User: A tryptophan sits among acidic residues on one helix of my target, the plasmid transfer protein from Enterobacteriaceae, and a nanobody is modelled against that patch.

The target is: MNPIITAHQEIVIENSVRYIELLKSEATKILDEYWETWKARNQLISQTTYANGGKFMPGRFAPVFRKVGSSQKLTIVWKDFSPRFKNKIEHHGVVVKPKLGGYSVSCFKNALDWELEMIQETENKIKPIRDLLAEYHQRKLADIKRLEKLKRLI

The starting nanobody is: QVQLQESGGGLVQAGSSLRLACAATGSTSSITSVGWYRQAPGKQRGMVAIITRRGKAFYADSVKGRFTISRDNAKNTVYLQMNSLKPEDTATYYCHALTHNGAWEDSTEENYWGQGTQVTVSS

This is the structural model for those sequences.
Amino acid sequence: MNPIITAHQEIVIENSVRYIELLKSEATKILDEYWETWKARNQLISQTTYANGGKFMPGRFAPVFRKVGSSQKLTIVWKDFSPRFKNKIEHHGVVVKPKLGGYSVSCFKNALDWELEMIQETENKIKPIRDLLAEYHQRKLADIKRLEKLKRLI
Amino acid sequence: QVQLQESGGGLVQAGSSLRLACAATGSTSSITSVGWYRQAPGKQRGMVAIITRRGKAFYADSVKGRFTISRDNAKNTVYLQMNSLKPEDTATYYCHALTHNGAWEDSTEENYWGQGTQVTVSS
């Protein structure tokens, strides 16, 4: 086996790993901004206005990183932290299922108006990152499989 | 661990101004927001103002236009400028810090409180 061919495949794999890390770093900034604002907004809302009889209606949805499957694919999902999921506590929430073509307003049932605005703004920023994370992960897996096959011919 | 120290409270006349400061020490890099809360005798502790790490501010309706929250990142200090003070602003003012270790499914958050500083506004 020509060692230049296996070295080339190793370099291609390494570049995919580096691009995934760069995408994760950019997404982290976006997710942290959402969480900071979302938590601050929930604290404002949690004030009980006894004189006005106000209801406590916190935001329900926030995005998180997730590693899935045996390949440890890094992605970004939305979670529903609604109390109606019976003793589901914050940080445990239920993954929001995207529809065909991704997340739309209809995926976020009972989201408050301020929260929908934040979700749409954030999803517009993270969707291209999620798509590229998936693309580079698939390229990495294919190139790892190809490298393993090439090494067996030696 | 985060420690919070408030200062700047006191007794003032209605219409006066005060500036509260909240100095943070310890593991301050994990702080995502700092806020001021207040509690009058017999009342629940209520949010006054919150400022995020990126400088976005939120205010209770009762203080909008009179109070301004700000931060000095070099000093790890958050300020509450309180103008046009009213007797109903009389309370113990508490600094609060929220920490968060990232947006992961298993991330945790912690709440830290200062000891409080008294603000009394006489008519």

How do the two fit together?

Reply: The structures and outcomes here all come from computation, and none from experiment. Numbering is sequential along each chain, not an antibody scheme.

That tryptophan is the target's Trp35, on a helix that also presents Asp32, Glu33, Glu36 and Lys39. The nanobody's CDR1 and CDR2 lie near Glu36, its framework meets Gln43 to Gln47, and CDR3 reaches across Trp35 to a strand carrying Phe65, Arg66 and Lys67. Each round is compared with the parent sequence, the best design up to that point.

User: What does L98K do in CDR3?

Reply: It is expected to help. The binder's Leu98 packs against the target's Lys39, and the new lysine puts a positive charge near that same residue, which would normally be unfavorable. Elsewhere, the binder's Asn101 gains a hydrogen bond to Asp32, Met47 meets Gln43 and Phe58 meets Thr37, while Ala103 loses Trp35. Those adjustments may contribute, but the local contact does not explain the gain. Lys98 is carried forward.

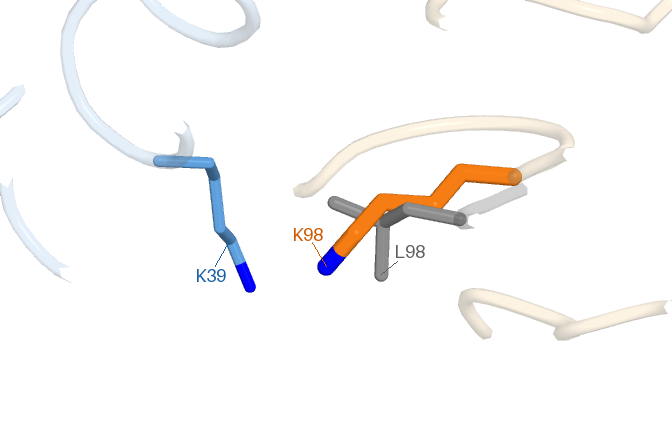
L98K beside the target's Lys39, with the old side chain gray, the new one orange and target residues blue. Only one of the repeated predictions is pictured each time, with dashes for its possible hydrogen bonds; a bond that most other predictions lack is treated as absent in the text.

User: And T32P in CDR1 together with R54S in CDR2?

Reply: The pair outperforms the parent sequence in silico. The binder's Thr32 packs on the target's Glu36, whereas proline only grazes it and the neighboring Ser33 takes up the packing. Arg54 hardly reaches the target's Glu33, but the shorter serine forms a hydrogen bond to it. A like-charge approach between the binder's Lys56 and Arg41 eases, although the Asn101 bond and a Phe58 contact with Leu44 disappear.

Proline may steady the loop, and serine may suit the available space, but neither can take the credit alone. Both mutations stay.

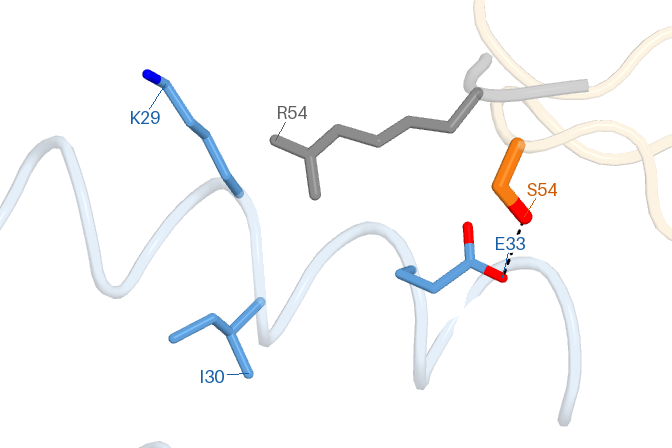
R54S with the target's Lys29, Ile30 and Glu33.

User: What about Y59V, at the end of CDR2?

Reply: The prediction is essentially unchanged. Tyrosine and valine both only brush the target's Leu44, so removing the ring probably costs the interface little. The parent sequence keeps Tyr59.

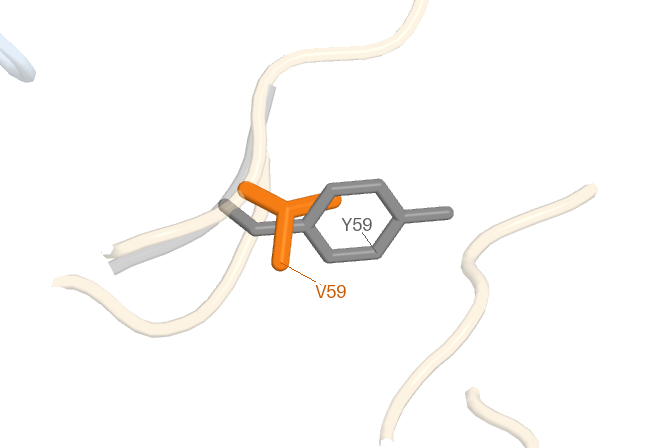
Y59V, with no target residue near enough to be drawn.

User: How does A103Y fare in CDR3?

Reply: This design is more likely to bind, by the model. Alanine already makes a backbone-to-backbone hydrogen bond with the target's Phe65, but offers only a methyl group for packing near Leu31. Tyrosine keeps that bond, packs against Thr28, Leu31, Asp32, Trp35 and Phe65, and hydrogen-bonds to Asp32. The binder's Trp104 also gains contact with Lys67 and Leu74, while Glu105 loses a salt bridge to Lys79 and Phe58 leaves Thr37.

The likely reason is that this hollow between helix and strand has greasy walls and an acidic rim, a good match for a ring tipped with a hydroxyl. Tyr103 joins the parent sequence.

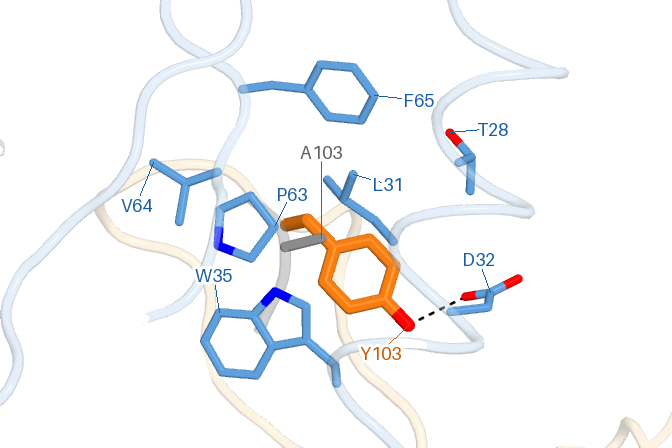
A103Y among the target's Thr28, Leu31, Asp32, Trp35 and Phe65.

User: What happens with Y103L at the same position?

Reply: It underperforms in silico. Leucine touches only the target's Phe65, giving up the packing along the helix, the hydrogen bond to Asp32 and the backbone bond to the strand. The binder's Ser33 also loses its backbone hydrogen bond to Glu36. Being hydrophobic is apparently not enough here, since leucine lacks tyrosine's reach, flat face and polar tip. Tyr103 remains.

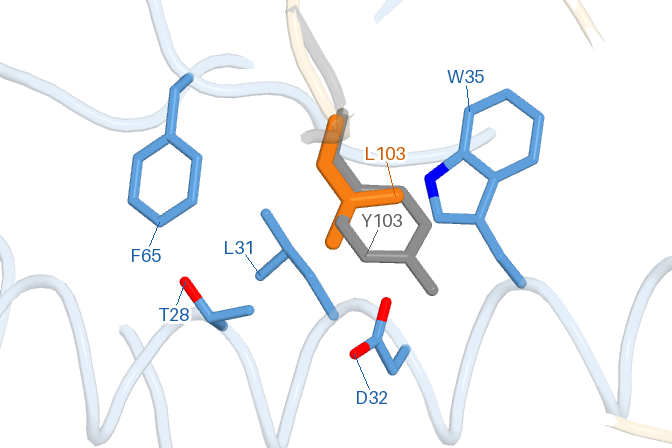
Y103L with the target's Thr28, Leu31, Asp32, Trp35 and Phe65.

User: What does the model make of R53Q in CDR2?

Reply: That mutation is expected to hurt. The binder's Arg53 packs against the target's Asp32 and Glu36 and forms salt bridges with both. Glutamine retains just the backbone hydrogen bond to Glu36. These acids lie one helical turn apart, where a long, positively charged side chain can span them, and a shorter neutral amide seems a poor substitute. Arginine is kept.

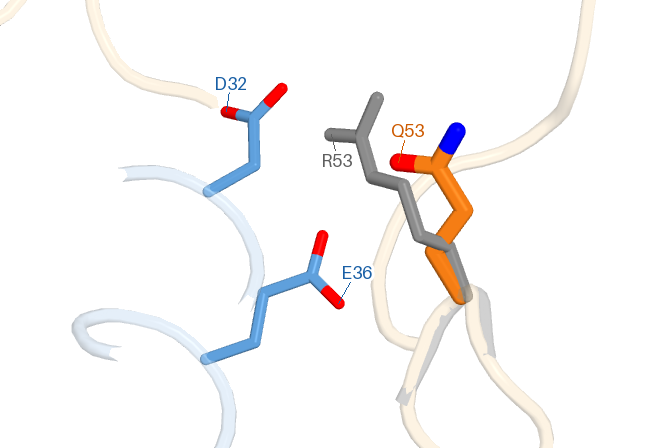
R53Q facing the target's Asp32 and Glu36.

User: Suppose P32I in CDR1 is combined with T52V in CDR2?

Reply: By the model, that combination is less likely to bind. Isoleucine packs on the target's Glu36 more than proline does, and valine packs on it as threonine does. However, the pose shifts: the binder's Ser33 loses its backbone bond to Glu36, Arg53 its packing on Asp32, and Ile50 its contact with Gln43.

Extra bulk in CDR1 could be responsible, as could removing a hydroxyl beside an acid. This round cannot separate them, and neither mutation is kept.

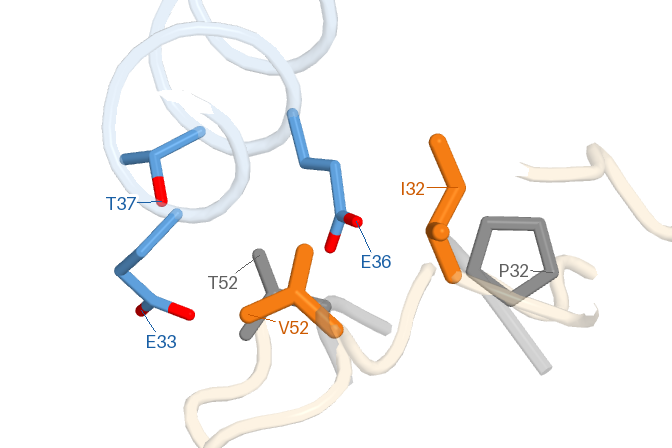
T52V and P32I near the target's Glu33, Glu36 and Thr37.

User: How about R53Y?

Reply: It underperforms by a wide margin in silico. Like glutamine, tyrosine keeps the backbone bond to the target's Glu36 but loses the salt bridges and packing with Asp32 and Glu36. The binder's Ser33 loses its backbone bond too, and new Phe58 contacts with Thr37 and Leu44 do not compensate.

Both replacements point to a need for positive charge, and a rigid ring may also be harder to accommodate than a flexible amide. Arg53 stays.

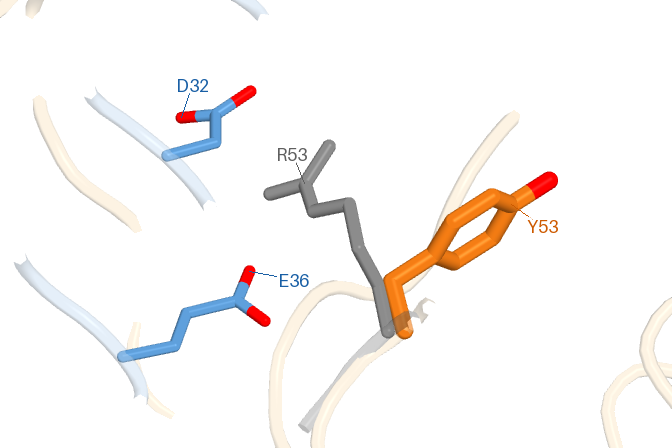
R53Y beside the target's Asp32 and Glu36.

User: What comes of S33N in CDR1?

Reply: The model makes this variant less likely to bind. The binder's Ser33 packs on the target's Glu36 and bonds to it through its own backbone. Asparagine still packs there, but bonds to the backbone of Glu36 instead. Arg53 also loses its packing on Asp32. Although a like-charge approach between Lys98 and Lys39 disappears, the larger side chain seems to disturb the fit around the acids. Serine is retained.

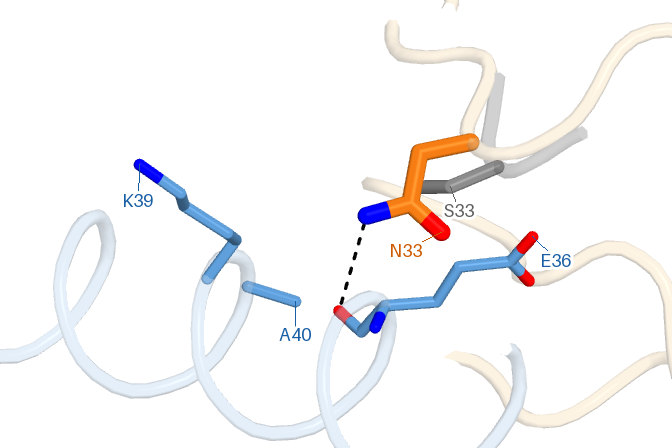
S33N with the target's Glu36, Lys39 and Ala40.

User: And W104Y with E105D, both in CDR3?

Reply: Together they come out about level with the parent sequence. The binder's Trp104 lies against the target's Lys24, Phe65, Arg66, Lys67 and Leu74. Tyrosine keeps only Lys24 and Phe65, but adds a hydrogen bond to Lys24. Aspartate gives up Glu105's packing on Arg66, preserves the salt bridge and adds another to Lys79. Polar gains may offset the lost packing. Neither mutation is adopted.

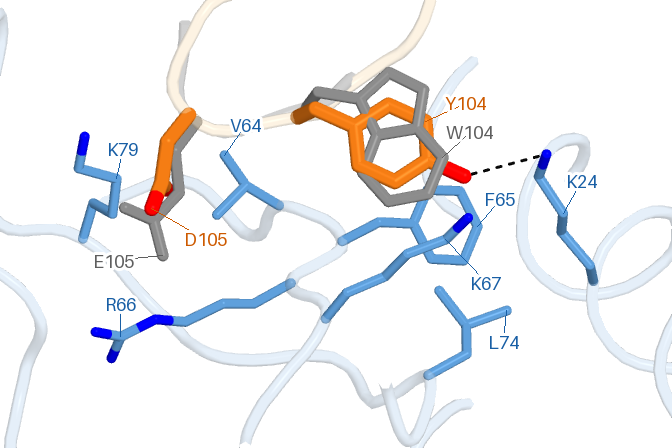
W104Y and E105D with the target's Lys24, Phe65, Arg66, Lys67, Leu74 and Lys79.

User: What is predicted for Y59R?

Reply: It is expected to make no real difference. Arginine skims the target's Leu44 just as tyrosine does. With aromatic, small hydrophobic and charged residues all faring alike, this position appears peripheral to the interface. The parent sequence stands.

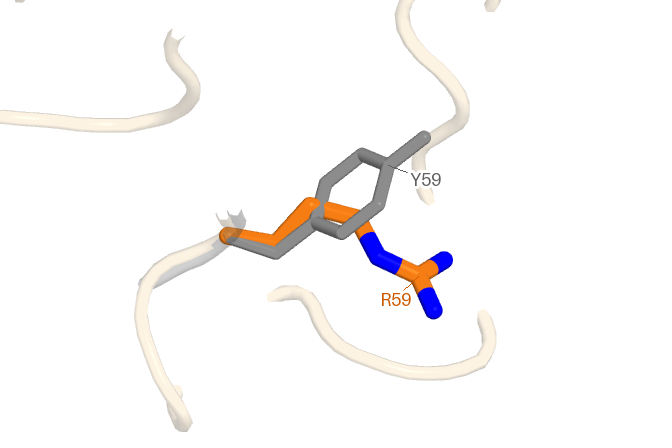
Y59R, with no target residue lying close enough to show.

User: How do H100F and Y103P do together in CDR3?

Reply: They are expected to hurt. Phenylalanine packs on the target's Trp35, as histidine does. Proline keeps Leu31, Phe65 and the backbone bond to the strand, but loses Thr28, Trp35 and all contact with Asp32. The binder's Ser33 bond to Glu36 and Arg53 packing on Asp32 also go.

Losing tyrosine is a plausible cause, given the leucine result, but H100F is never tested alone and may contribute. Both mutations are dropped.

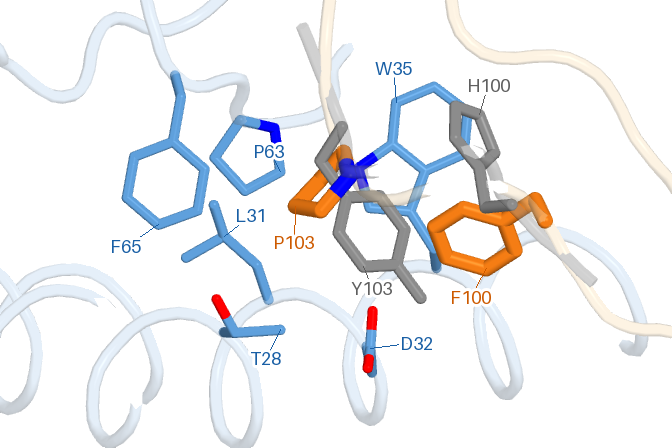
Y103P and H100F near the target's Thr28, Leu31, Asp32, Trp35 and Phe65.

User: What about P32H in CDR1?

Reply: That variant is much less likely to bind, by the model. Histidine makes more contact than proline, packing on the target's Asp32 and Glu36 and hydrogen-bonding to Asp32. The binder's Asn101 also picks up Asp32 and Trp35. Yet the same contacts vanish as in the isoleucine-containing variant: Ser33's backbone bond to Glu36, Arg53's packing on Asp32 and Ile50's on Gln43.

A bulky residue here may crowd out better interactions, so new contacts need not mean a better design. Pro32 is kept.

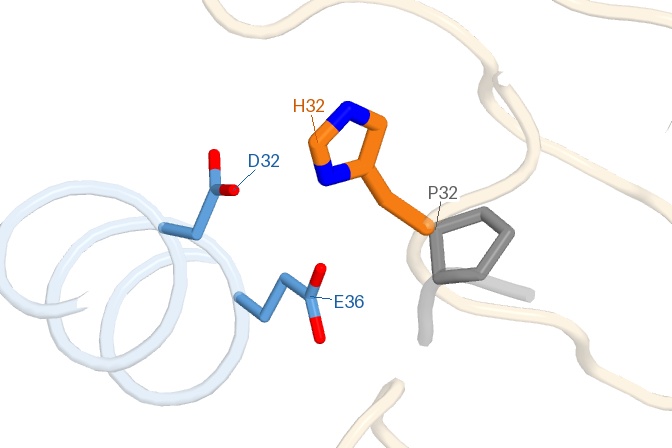
P32H next to the target's Asp32 and Glu36.

User: What does F58W do in CDR2?

Reply: In silico, it underperforms the parent sequence. Tryptophan preserves phenylalanine's packing on the target's Ala40 and Arg41 and adds Thr37, so the contacts do not explain the decline. Touching Thr37 is a poor guide anyway, as Phe58 does so in variants with all kinds of outcomes. Phenylalanine stays.

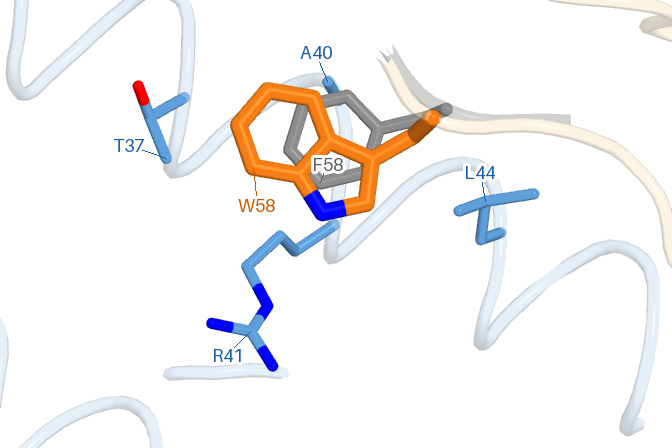
F58W with the target's Thr37, Ala40, Arg41 and Leu44.

User: And W104Y by itself?

Reply: It performs about as well as the parent sequence in silico. Tyrosine again packs on the target's Lys24 and Phe65 and hydrogen-bonds to Lys24, while losing Arg66, Lys67 and Leu74. The smaller ring therefore does not need Asp105 to hold its ground, and E105D seems roughly neutral alongside it. With no clear gain, Trp104 remains.

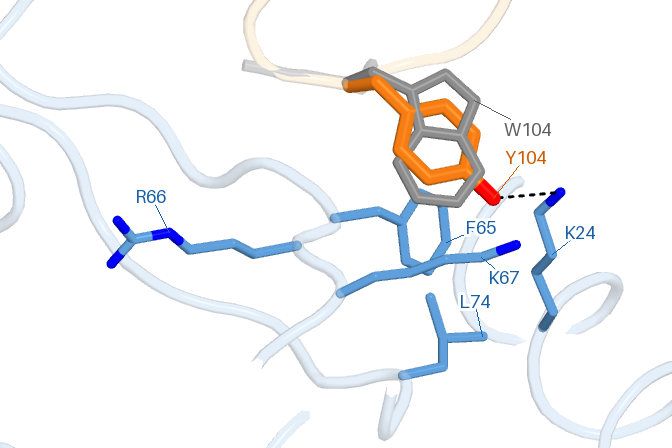
W104Y among the target's Lys24, Phe65, Arg66, Lys67 and Leu74.

User: What happens with P32E?

Reply: It is expected to hurt badly. Proline makes only glancing contact with the target's Glu36, and with glutamate the model cannot place the nanobody reliably, so no new contacts can be described. Repulsion from the target's Asp32 and Glu36 is plausible, but histidine also fares very poorly here, so size or loop shape may matter as well. The mutation is not kept.

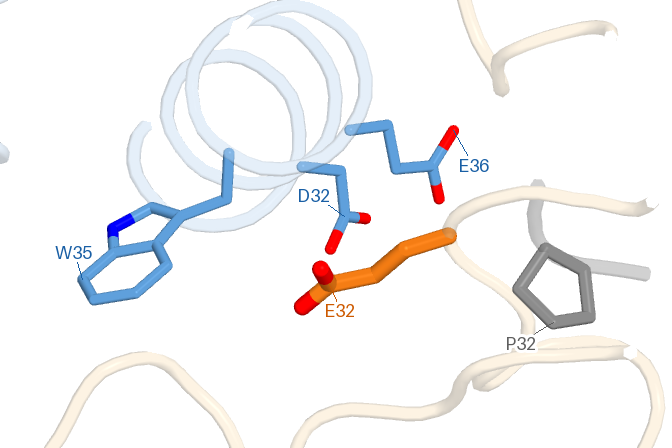
P32E laid onto the parent sequence's pose, with the target's Asp32, Trp35 and Glu36.

User: Which design is best overall, and what does this target want?

Reply: The best carries T32P, R54S, L98K and A103Y. It has a confidently predicted interface and far outperforms the starting nanobody in silico.

Its sequence is: QVQLQESGGGLVQAGSSLRLACAATGSTSSIPSVGWYRQAPGKQRGMVAIITRSGKAFYADSVKGRFTISRDNAKNTVYLQMNSLKPEDTATYYCHAKTHNGYWEDSTEENYWGQGTQVTVSS

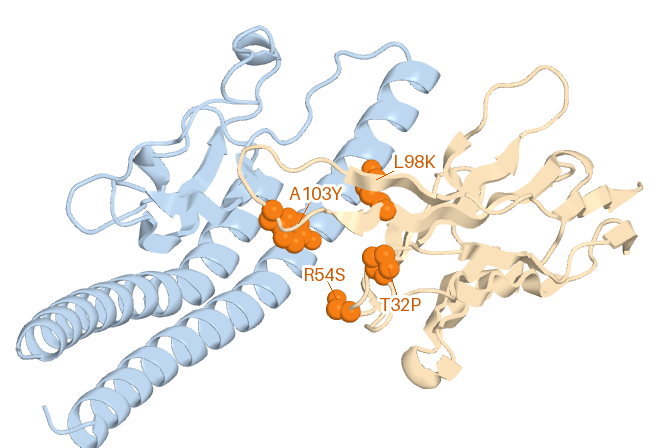
The final complex, with the target pale blue, the binder pale orange and side chains that differ from the start as orange spheres.

The predictions favor two anchors on the binder. Arg53 supplies a long, positive side chain across the target's Asp32 and Glu36. Tyr103 fills the hollow by Leu31, Trp35 and Phe65, with a hydrogen bond to Asp32 and a backbone bond to the strand.

Around them, the model prefers compact residues near the acidic helix: Ser33, and Pro32 with Ser54, which are supported as a pair. Phenylalanine is favored over tryptophan at 58, and lysine over leucine at 98, for unclear reasons. Position 104 accepts tryptophan or tyrosine, either acid at 105 can pair with the target's Arg66, and position 59 tolerates varied chemistry.

The predictions argue against neutralizing Arg53, shrinking Tyr103, or putting bulky or acidic residues at 32, especially when new contacts come at the expense of the fit around the target's Asp32 and Glu36.